# Mutating an antibody Fv against a Shewanella DUF2835 protein

The target is a DUF2835 domain-containing protein from Shewanella, and the sequence used may be one domain of it. The site combines helical stretches bearing arginines and tyrosines with neighbouring loops and strands.

Target sequence: MEFYFSLRVSYDDFLPYYQGTVSKVLVKDAQGRELLINGRYFRPFVNSLGVNGNFKLSLDGQGNFVLLELV

Starting antibody Fv: VH: EVQLVQSGAEVKKPGASVKVSCKASGYSITDGLSHWVRQAPGQGLEWIGGIFVGIGKSFYRRKFQGRVTMTADTSTSTVYMELSSLRSEDTAVYYCARESIAVLSMIYWGQGTLVTVSS VL: DVQVTQSPSSLSASVGDRVTITCRSSESSDDDDDDDFLSWYLHKPGKAPQLLIYEASKRASGVPDRFSGSGSGTDFTLTISSLQPEDFATYYCQQDYSNTFTFGQGTKVEIK

Predicted structure:
């Protein structure tokens, strides 16, 4: 199961996820499907500008995280 | 292939500092968290801290706060850990480690660097 | 600081035995109920540690299926269903909580 979404979040806006005060990021694809994803999964993609890009999220048949990729 | 290659063994006197390097290949060090972990003789694994190179932020175990600094040089794909005010208790093998995009745990490890602190 | 305690500190076992190691954390590895960022490592003298289990129950690539992880919240278990000669090592759990990574004290698995 795959979700495609864009995210543009500054470093300061993403900071609560690094500090653990907010655990989940709400993402929405082009079809309006919404998903809460643990902010830790964005850790590989963070830079001084925050988290910015187009992403592909892959889940298994039970909705568990498999992979997050920039596309 | 992801590889982490660390600098060679060091012998230091109490009160000195040591800087251990960890050169990465097969991935960008700006992607995700790089860790430093040590094991003193007869002891377990101990996390020292980590660096998010891409944002220039470091997180240290409270025990090491004030004595440890983690830095990076993106042009050489190298992460560094410097530990100051060395004591005999700091004698250990020091490892660098890092996560992958699919596995947010320490899946890749360097070969380790022995640091010996003796008078 | 998060406290992570393993039990037992050491054990003796024979090839073919079922081995169970427990890990208790003073904090949950996650603020919501769905995700547990608890890992298990194998460590042998003179070698780098090797990741076995991540996210409480997921096996890392190349790890044999005799290794399994379970538990949630503050209580976690590593099970080796049938101990093999290469499994004599020290095992560590490690919690990822609020950008702090805490290892348990280790469990040494020795040949009986």
């Amino acid at each position: 199961m795959e979700f495609y979404f864009s995210l543009r979040v500054s470093y300061d806006d993403f900071l609560p996820y690094y500090q653990g005060t907010v655990s989940k990021v709400l993402v929405k694809d082009a079809q309006g499907r919404e998903l809460l994803i643990n902010g830790r999964y964005f850790r590989p993609f963070v830079n001084s500008l925050g988290v910015n890009g187009n992403f592909k999220l892959s889940l298994d048949g039970q909705g568990n995280f498999v992979l997050l990729e920039l596309v | 292939e992801v590889q982490l290659v660390q600098s060679g063994a060091e012998v230091k006197k109490p009160g000195a500092s040591v800087k251990v390097s960890c050169k990465a290949s097969g991935y960008s060090i700006t992607d995700g968290l790089s860790h430093w972990v040590r094991q003193a003789p007869g002891q377990g694994l101990e996390w020292i801290g980590g660096i998010f190179v891409g944002i220039g932020k470091s997180f240290y175990r409270r025990k090491f706060q004030g004595r440890v600094t983690m830095t990076a040089d993106t042009s050489t794909s190298t992460v560094y850990m410097e530990l100051s005010s060395l004591r005999s208790e700091d004698t250990a093998v020091y490892y660098c480690a890092r996560e992958s995009i699919a596995v947010l745990s320490m899946i890749y490890w360097g070969q380790g660097t022995l640091v010996t602190v003796s008078s | 600081d998060v406290q992570v305690t393993q039990s037992p500190s050491s054990l003796s076992a024979s090839v073919g035995d079922r081995v169970t190691i427990t890990c208790r954390s003073s904090e949950s590895s996650d603020d919501d109920d769905d995700d547990d960022f608890l890992s298990w490592y194998l460590h042998k003298p003179g070698k780098a540690p090797q990741l076995l289990i991540y996210e409480a129950s997921k096996r890392a690539s190349g790890v044999p299926d005799r290794f399994s992880g379970s538990g949630s919240g503050t209580d976690f278990t590593l099970t080796i269903s049938s101990l093999q000669p290469e499994d004599f090592a020290t095992y560590y759990c490690q919690q990822d909580y609020s950008n702090t990574f805490t290892f348990g004290q280790g469990t040494k698995v020795e040949i009986k």

All structures and binding outcomes here come from computation, with no experimental measurement behind them. Binder residues carry H: for the heavy chain or L: for the light chain, and target residues have no prefix. Numbering runs sequentially along each chain and follows no antibody scheme. The parent sequence is always the best design so far.

## 1. H:F52H, H:I101M and L:D96R

Is this mutant's binding stronger or weaker than the starting design's?

Prediction: Much weaker. In the parent sequence, H:Phe52 rests against Arg43, H:Ile101 meets Pro44 and Leu67, and L:Asp96 forms salt bridges with Arg40 and Arg43. The mutant cannot be placed reliably on the target. An arginine facing two target arginines plausibly causes repulsion, but any of the three mutations could contribute.

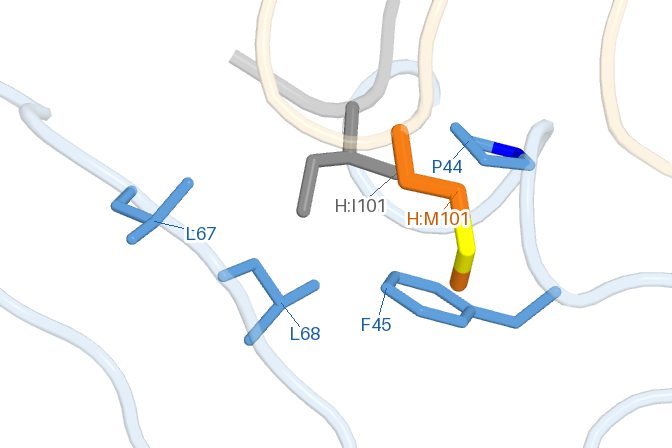
H:I101M with Pro44, Phe45, Leu67 and Leu68, showing the old side chain in gray, the new one in orange and target residues in blue. Dashes in these pictures mark polar contacts in a single prediction; the description keeps to bonds found in a majority of the models.

## 2. H:L33V

Is binding to the target preserved in the H:L33V mutant?

Prediction: Yes, essentially preserved. H:Leu33 in CDR-H1 only grazes Arg43, whereas valine packs against it. The closer contact brings no clear advantage, so the parent sequence keeps leucine.

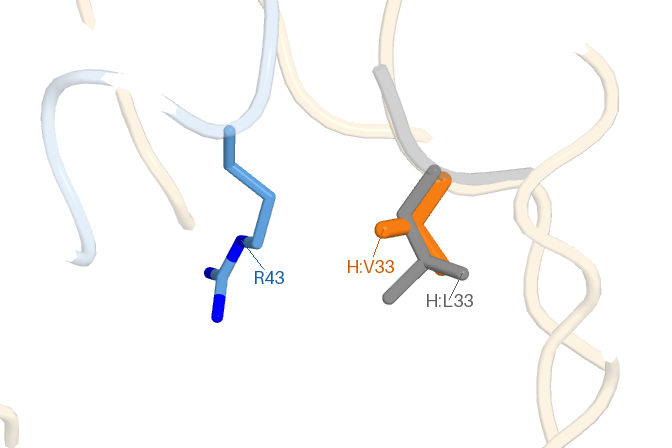
H:L33V beside target Arg43.

## 3. L:D35F

What happens to binding if we go with L:D35F?

Prediction: It gets weaker. L:Asp35 in CDR-L1 has no consistent contact with the target in the parent sequence, and the mutant's binding mode is uncertain. The contacts therefore leave unexplained why a large aromatic ring does worse than the small acid.

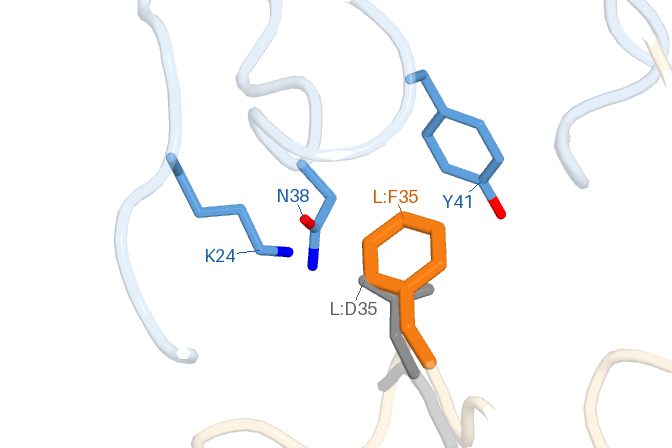
L:D35F with target Lys24, Asn38 and Tyr41.

## 4. L:F37I

How does L:F37I look for binding?

Prediction: Poor; binding deteriorates. L:Phe37 in CDR-L1 lies against Asn38, Arg40 and Tyr41, and no dependable complex emerges with isoleucine. Both side chains are hydrophobic, which suggests that the ring's size and flat face matter here.

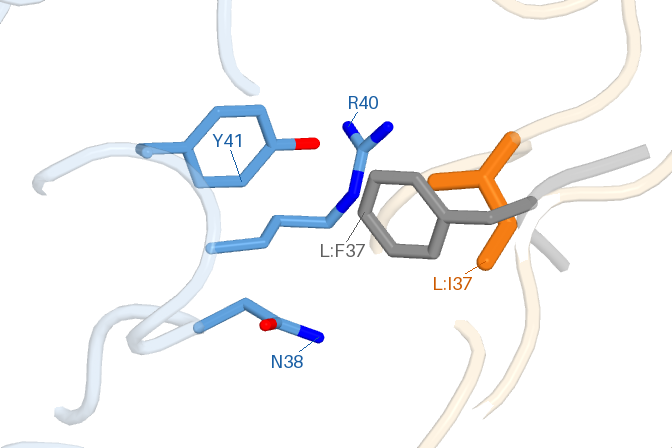
L:F37I with target Asn38, Arg40 and Tyr41.

## 5. L:D31I

What effect does L:D31I have on affinity for the target?

Prediction: Affinity increases. L:Asp31 in CDR-L1 hardly reaches Gly20, while isoleucine packs against Ser23, and nearby L:Asp35 now settles against Asn38. A nonpolar side chain may lie more easily along this target loop than a carboxylate, which is costly to strip of water. L:D31I joins the parent sequence.

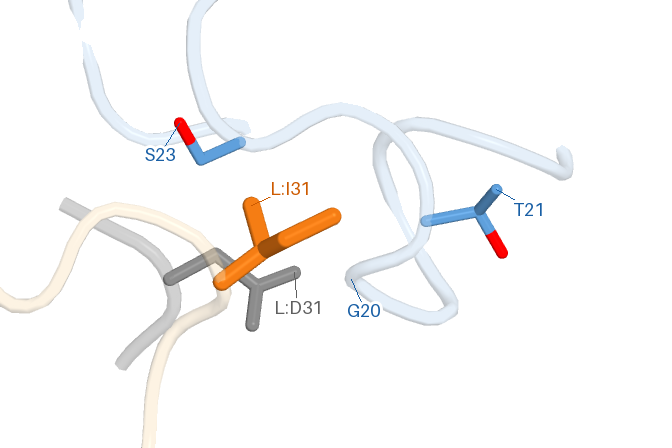
L:D31I with target Gly20, Thr21 and Ser23.

## 6. L:F37A

Does L:F37A make the binder–target association less stable?

Prediction: Yes, it becomes less stable. Alanine keeps the contact with Arg40 but gives up Asn38 and Tyr41. Also lost are the hydrogen bonds from the L:Ser29 backbone to Arg40 and from L:Asp30 to Asn38, along with H:Phe52's contact with Val46. As with isoleucine, the likely problem is the missing ring, which may also brace its own loop.

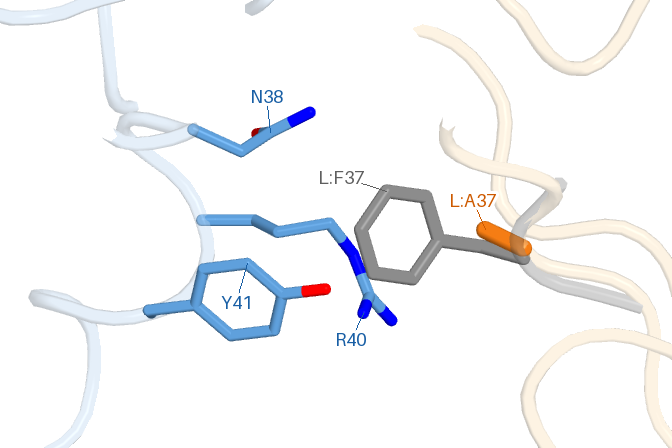
L:F37A with target Asn38, Arg40 and Tyr41.

## 7. H:F59Y, H:E99Y and L:S98T

Which word fits this mutant's binding: stronger or weaker?

Prediction: Weaker, by a wide margin. In the parent sequence, H:Phe59 touches Tyr18, H:Glu99 forms a salt bridge with Arg43, and L:Ser98 hydrogen-bonds to the Gln19 backbone. The mutant has no trustworthy bound structure. Losing the charge pair is a reasonable suspect, though its effect is not separated from the other two mutations.

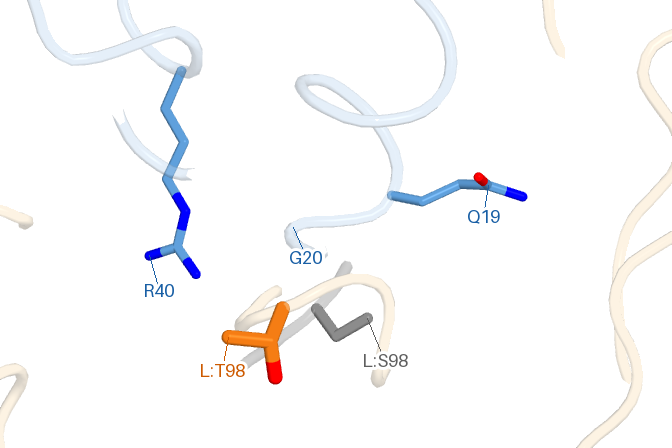
L:S98T with target Gln19, Gly20 and Arg40.

## 8. H:I55N, H:L104G and L:F101L

Is binding preserved when these mutations are combined?

Prediction: No, it is greatly reduced. In the parent sequence, H:Ile55 nestles against Tyr11, Val46 and Asn47, H:Leu104 covers Arg40, Tyr41 and Pro44, and L:Phe101 just brushes Arg43. How the mutant would sit is unclear. Polar asparagine and tiny glycine probably remove hydrophobic packing at two patches, but the blame cannot be apportioned.

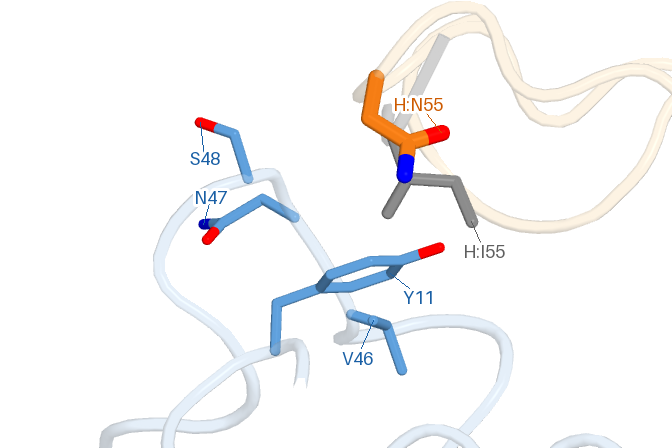
H:I55N laid onto the parent sequence's pose, with target Tyr11, Val46, Asn47 and Ser48.

## 9. H:A102V, L:F37Q and L:N99L

What happens to binding with these three mutations?

Prediction: It gets much weaker. Beforehand, H:Ala102 skims Phe65, Val66 and Leu67, L:Phe37 lies against Asn38, Arg40 and Tyr41, and L:Asn99 touches Tyr18 and hydrogen-bonds to Arg43. The new contacts cannot be assigned reliably. The decline fits the earlier losses of the L:Phe37 ring, although the other mutations may add to it.

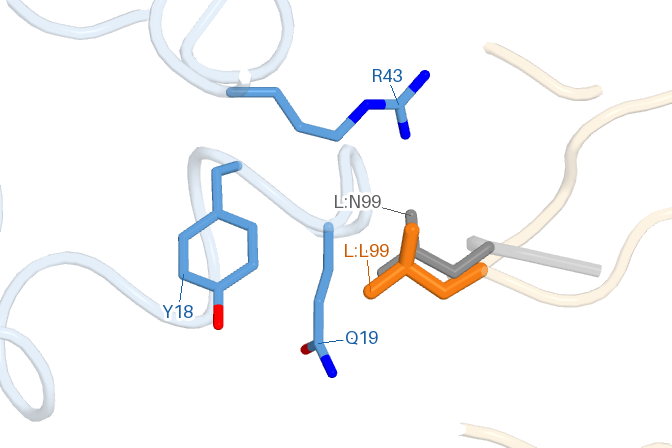
L:N99L with target Tyr18, Gln19 and Arg43.

## 10. H:E99I

How does H:E99I look for binding?

Prediction: Unfavorable; binding declines. H:Glu99 in CDR-H3 packs against Arg43 and pairs with its charge, while isoleucine only grazes Pro44. Elsewhere, H:Ile55 gains a contact with Ser48 and L:Asp35 loses its contact with Asn38. Arg43 appears to need an acidic partner here.

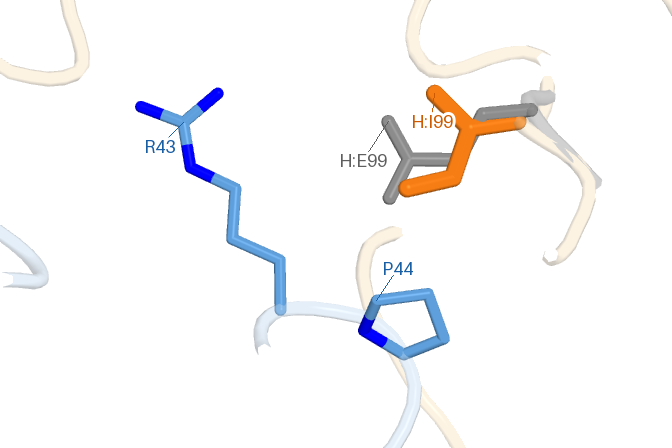
H:E99I with target Arg43 and Pro44.

## 11. H:I55W

How does H:I55W affect the binder's affinity?

Prediction: There is no discernible effect. Tryptophan at this CDR-H2 position keeps isoleucine's contacts with Tyr11, Val46 and Asn47 and extends to Leu15 and Tyr18, while L:Ser98 gains packing against Gln19. The patch seems to have room for extra bulk without rewarding it, and isoleucine stays.

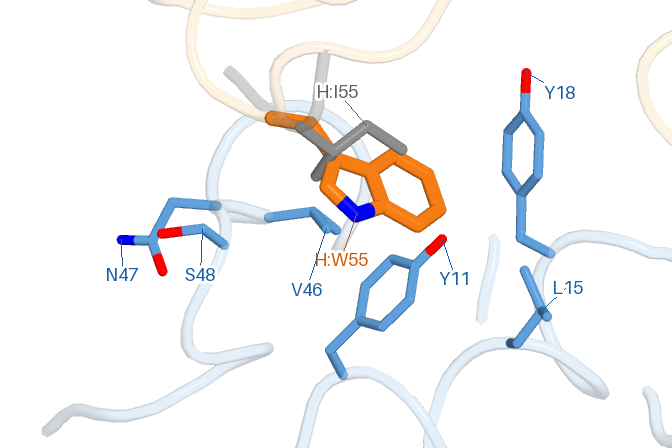
H:I55W with target Tyr11, Leu15, Tyr18, Val46, Asn47 and Ser48.

## 12. H:D31R

Does H:D31R make the association less stable?

Prediction: No, it becomes more stable. H:Asp31 in CDR-H1 makes only glancing contact with Pro44, and arginine brushes Pro44, Phe45 and Leu70 just as lightly. Elsewhere, the H:Leu104 backbone gains a hydrogen bond to Arg43. Arginine's own contacts explain little, so the benefit may be indirect. H:D31R is carried forward.

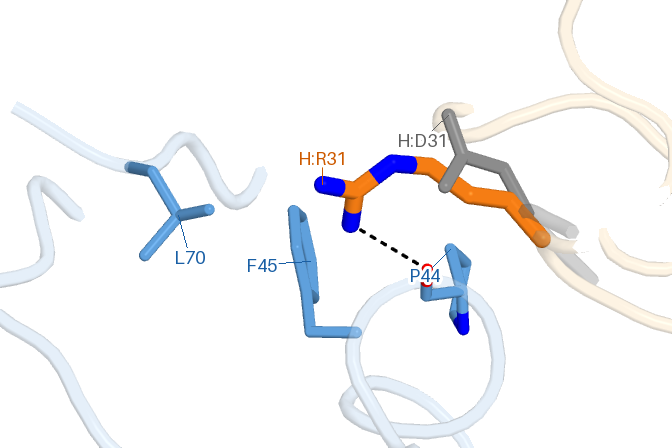
H:D31R with target Pro44, Phe45 and Leu70.

## 13. H:F52Q, L:Y97Q and L:S98G

Is binding stronger or weaker in this mutant?

Prediction: Stronger. H:Phe52 in CDR-H2 packs against Tyr18, Arg43 and Val46; glutamine keeps the Tyr18 packing and hydrogen-bonds to both Tyr18 and the Arg43 backbone. In CDR-L3, L:Tyr97 grazes Arg40, and its replacement grazes Gln19 as well. L:Ser98, by now only faintly touching Gln19 and Arg40, gives way to a glycine whose backbone hydrogen-bonds to Arg43.

The added hydrogen bonds plausibly account for the gain, but no single mutation can be credited. All three enter the parent sequence.

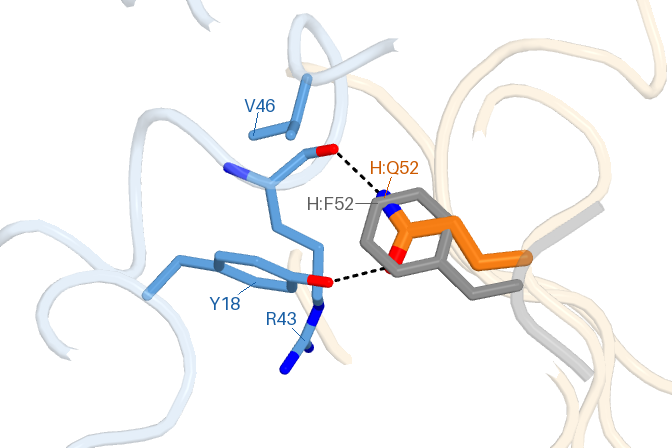
H:F52Q with target Tyr18, Arg43 and Val46.

## 14. L:I31V

Does the L:I31V mutant preserve binding?

Prediction: Yes, at about the same level. Valine touches Thr21, Val22 and Ser23 just as isoleucine does, so the extra carbon seems dispensable. The parent sequence is unchanged.

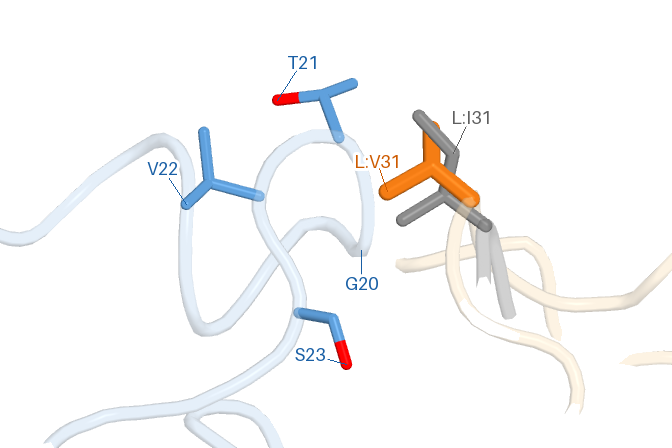
L:I31V with target Gly20, Thr21, Val22 and Ser23.

## 15. L:D96L

What happens to binding if we go with L:D96L?

Prediction: It weakens sharply. L:Asp96 in CDR-L3 forms salt bridges with Arg40 and Arg43, and its backbone hydrogen-bonds to Arg40. With leucine, no convincing bound arrangement is found. A nonpolar side chain between two positive charges probably leaves both poorly compensated.

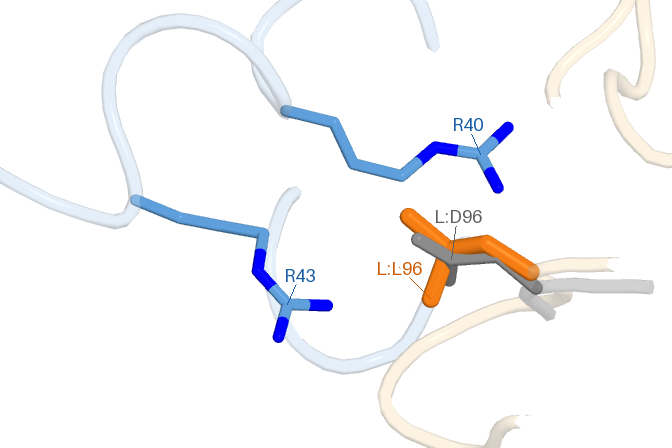
L:D96L with target Arg40 and Arg43.

## 16. L:I31L

How does L:I31L look for binding?

Prediction: Unremarkable, with binding roughly unchanged. Leucine keeps the contacts with Thr21 and Val22 but drops Ser23. Taken with valine, this suggests that aliphatic character counts for more than exact shape here. Isoleucine remains.

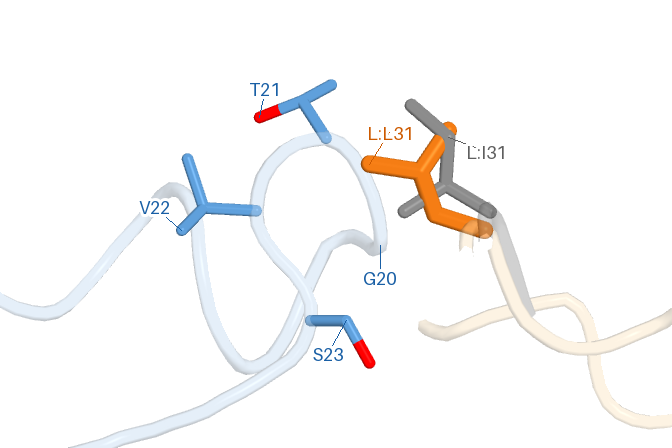
L:I31L with target Gly20, Thr21, Val22 and Ser23.

## 17. H:L104F

What is the effect of H:L104F on affinity?

Prediction: Affinity decreases. Phenylalanine in CDR-H3 retains leucine's packing against Arg40, Tyr41 and Pro44 and adds Arg43 and Phe65, but the backbone hydrogen bond to Arg43 disappears. New contacts elsewhere, H:Phe59 against Tyr18 and a salt bridge from L:Asp30 to Lys24, do not compensate. The larger ring may push the binder's backbone out of position.

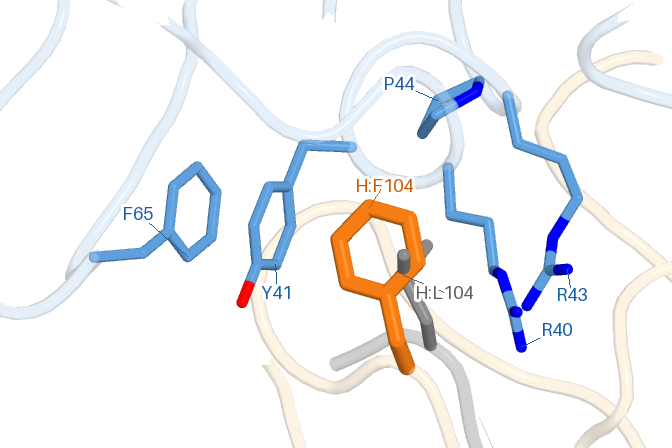
H:L104F with target Arg40, Tyr41, Arg43, Pro44 and Phe65.

## 18. L:D96G

Does L:D96G destabilize the binder–target association?

Prediction: Yes, it becomes less stable. Glycine scarcely reaches Arg40, and aspartate's salt bridges to Arg40 and Arg43 are gone, as is its backbone hydrogen bond. Since both glycine and leucine do worse here, the missing negative charge is the likely common cause.

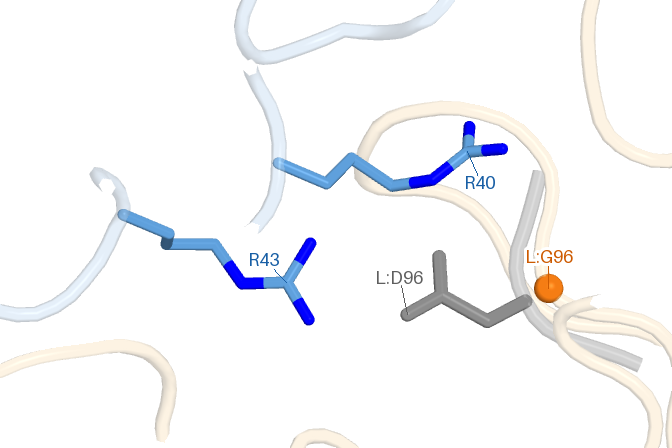
L:D96G with target Arg40 and Arg43.

## Which design comes out best?

The best design carries H:D31R, H:F52Q, L:D31I, L:Y97Q and L:S98G. It is predicted to bind far better than the starting Fv, and its interface is modelled with confidence.

Final sequence: VH: EVQLVQSGAEVKKPGASVKVSCKASGYSITRGLSHWVRQAPGQGLEWIGGIQVGIGKSFYRRKFQGRVTMTADTSTSTVYMELSSLRSEDTAVYYCARESIAVLSMIYWGQGTLVTVSS VL: DVQVTQSPSSLSASVGDRVTITCRSSESSDIDDDDDFLSWYLHKPGKAPQLLIYEASKRASGVPDRFSGSGSGTDFTLTISSLQPEDFATYYCQQDQGNTFTFGQGTKVEIK

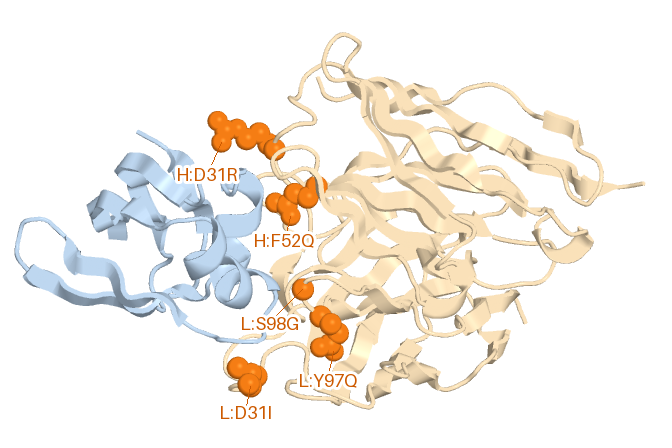
The whole final complex, with the target in pale blue, the binder in pale orange and the side chains that differ from the start as orange spheres.

## What does this target want from a binder?

Above all, the predictions favor acidic partners for the target's Arg40 and Arg43: L:Asp96 pairs with both, and H:Glu99 with Arg43. The backbones of L:Ser29, L:Gly98 and H:Leu104 add hydrogen bonds to these arginines. H:Gln52 links Tyr18 to the Arg43 backbone, although it and L:Gly98 are supported only as a set with L:Gln97.

Around this charged centre, the predictions favor an aromatic ring at L:Phe37 and a mid-sized aliphatic side chain at H:Leu104, with H:Ile101 covering Pro44, Phe45 and Leu67. Other positions are more forgiving: H:Ile55 can be tryptophan, and L:Ile31 can be valine or leucine. At the edge of the interface, H:Arg31 is preferred to aspartate. In the final model, L:Asp32, L:Asp34 and L:Asp35 surround Lys24, while L:Glu55 and L:Lys58 hydrogen-bond to Tyr41 and the Phe65 backbone, respectively.

The predictions argue against removing the charge of L:Asp96 or H:Glu99, taking the ring from L:Phe37, or putting phenylalanine in place of H:Leu104 or L:Asp35. Touching more of the target is not enough to improve predicted binding.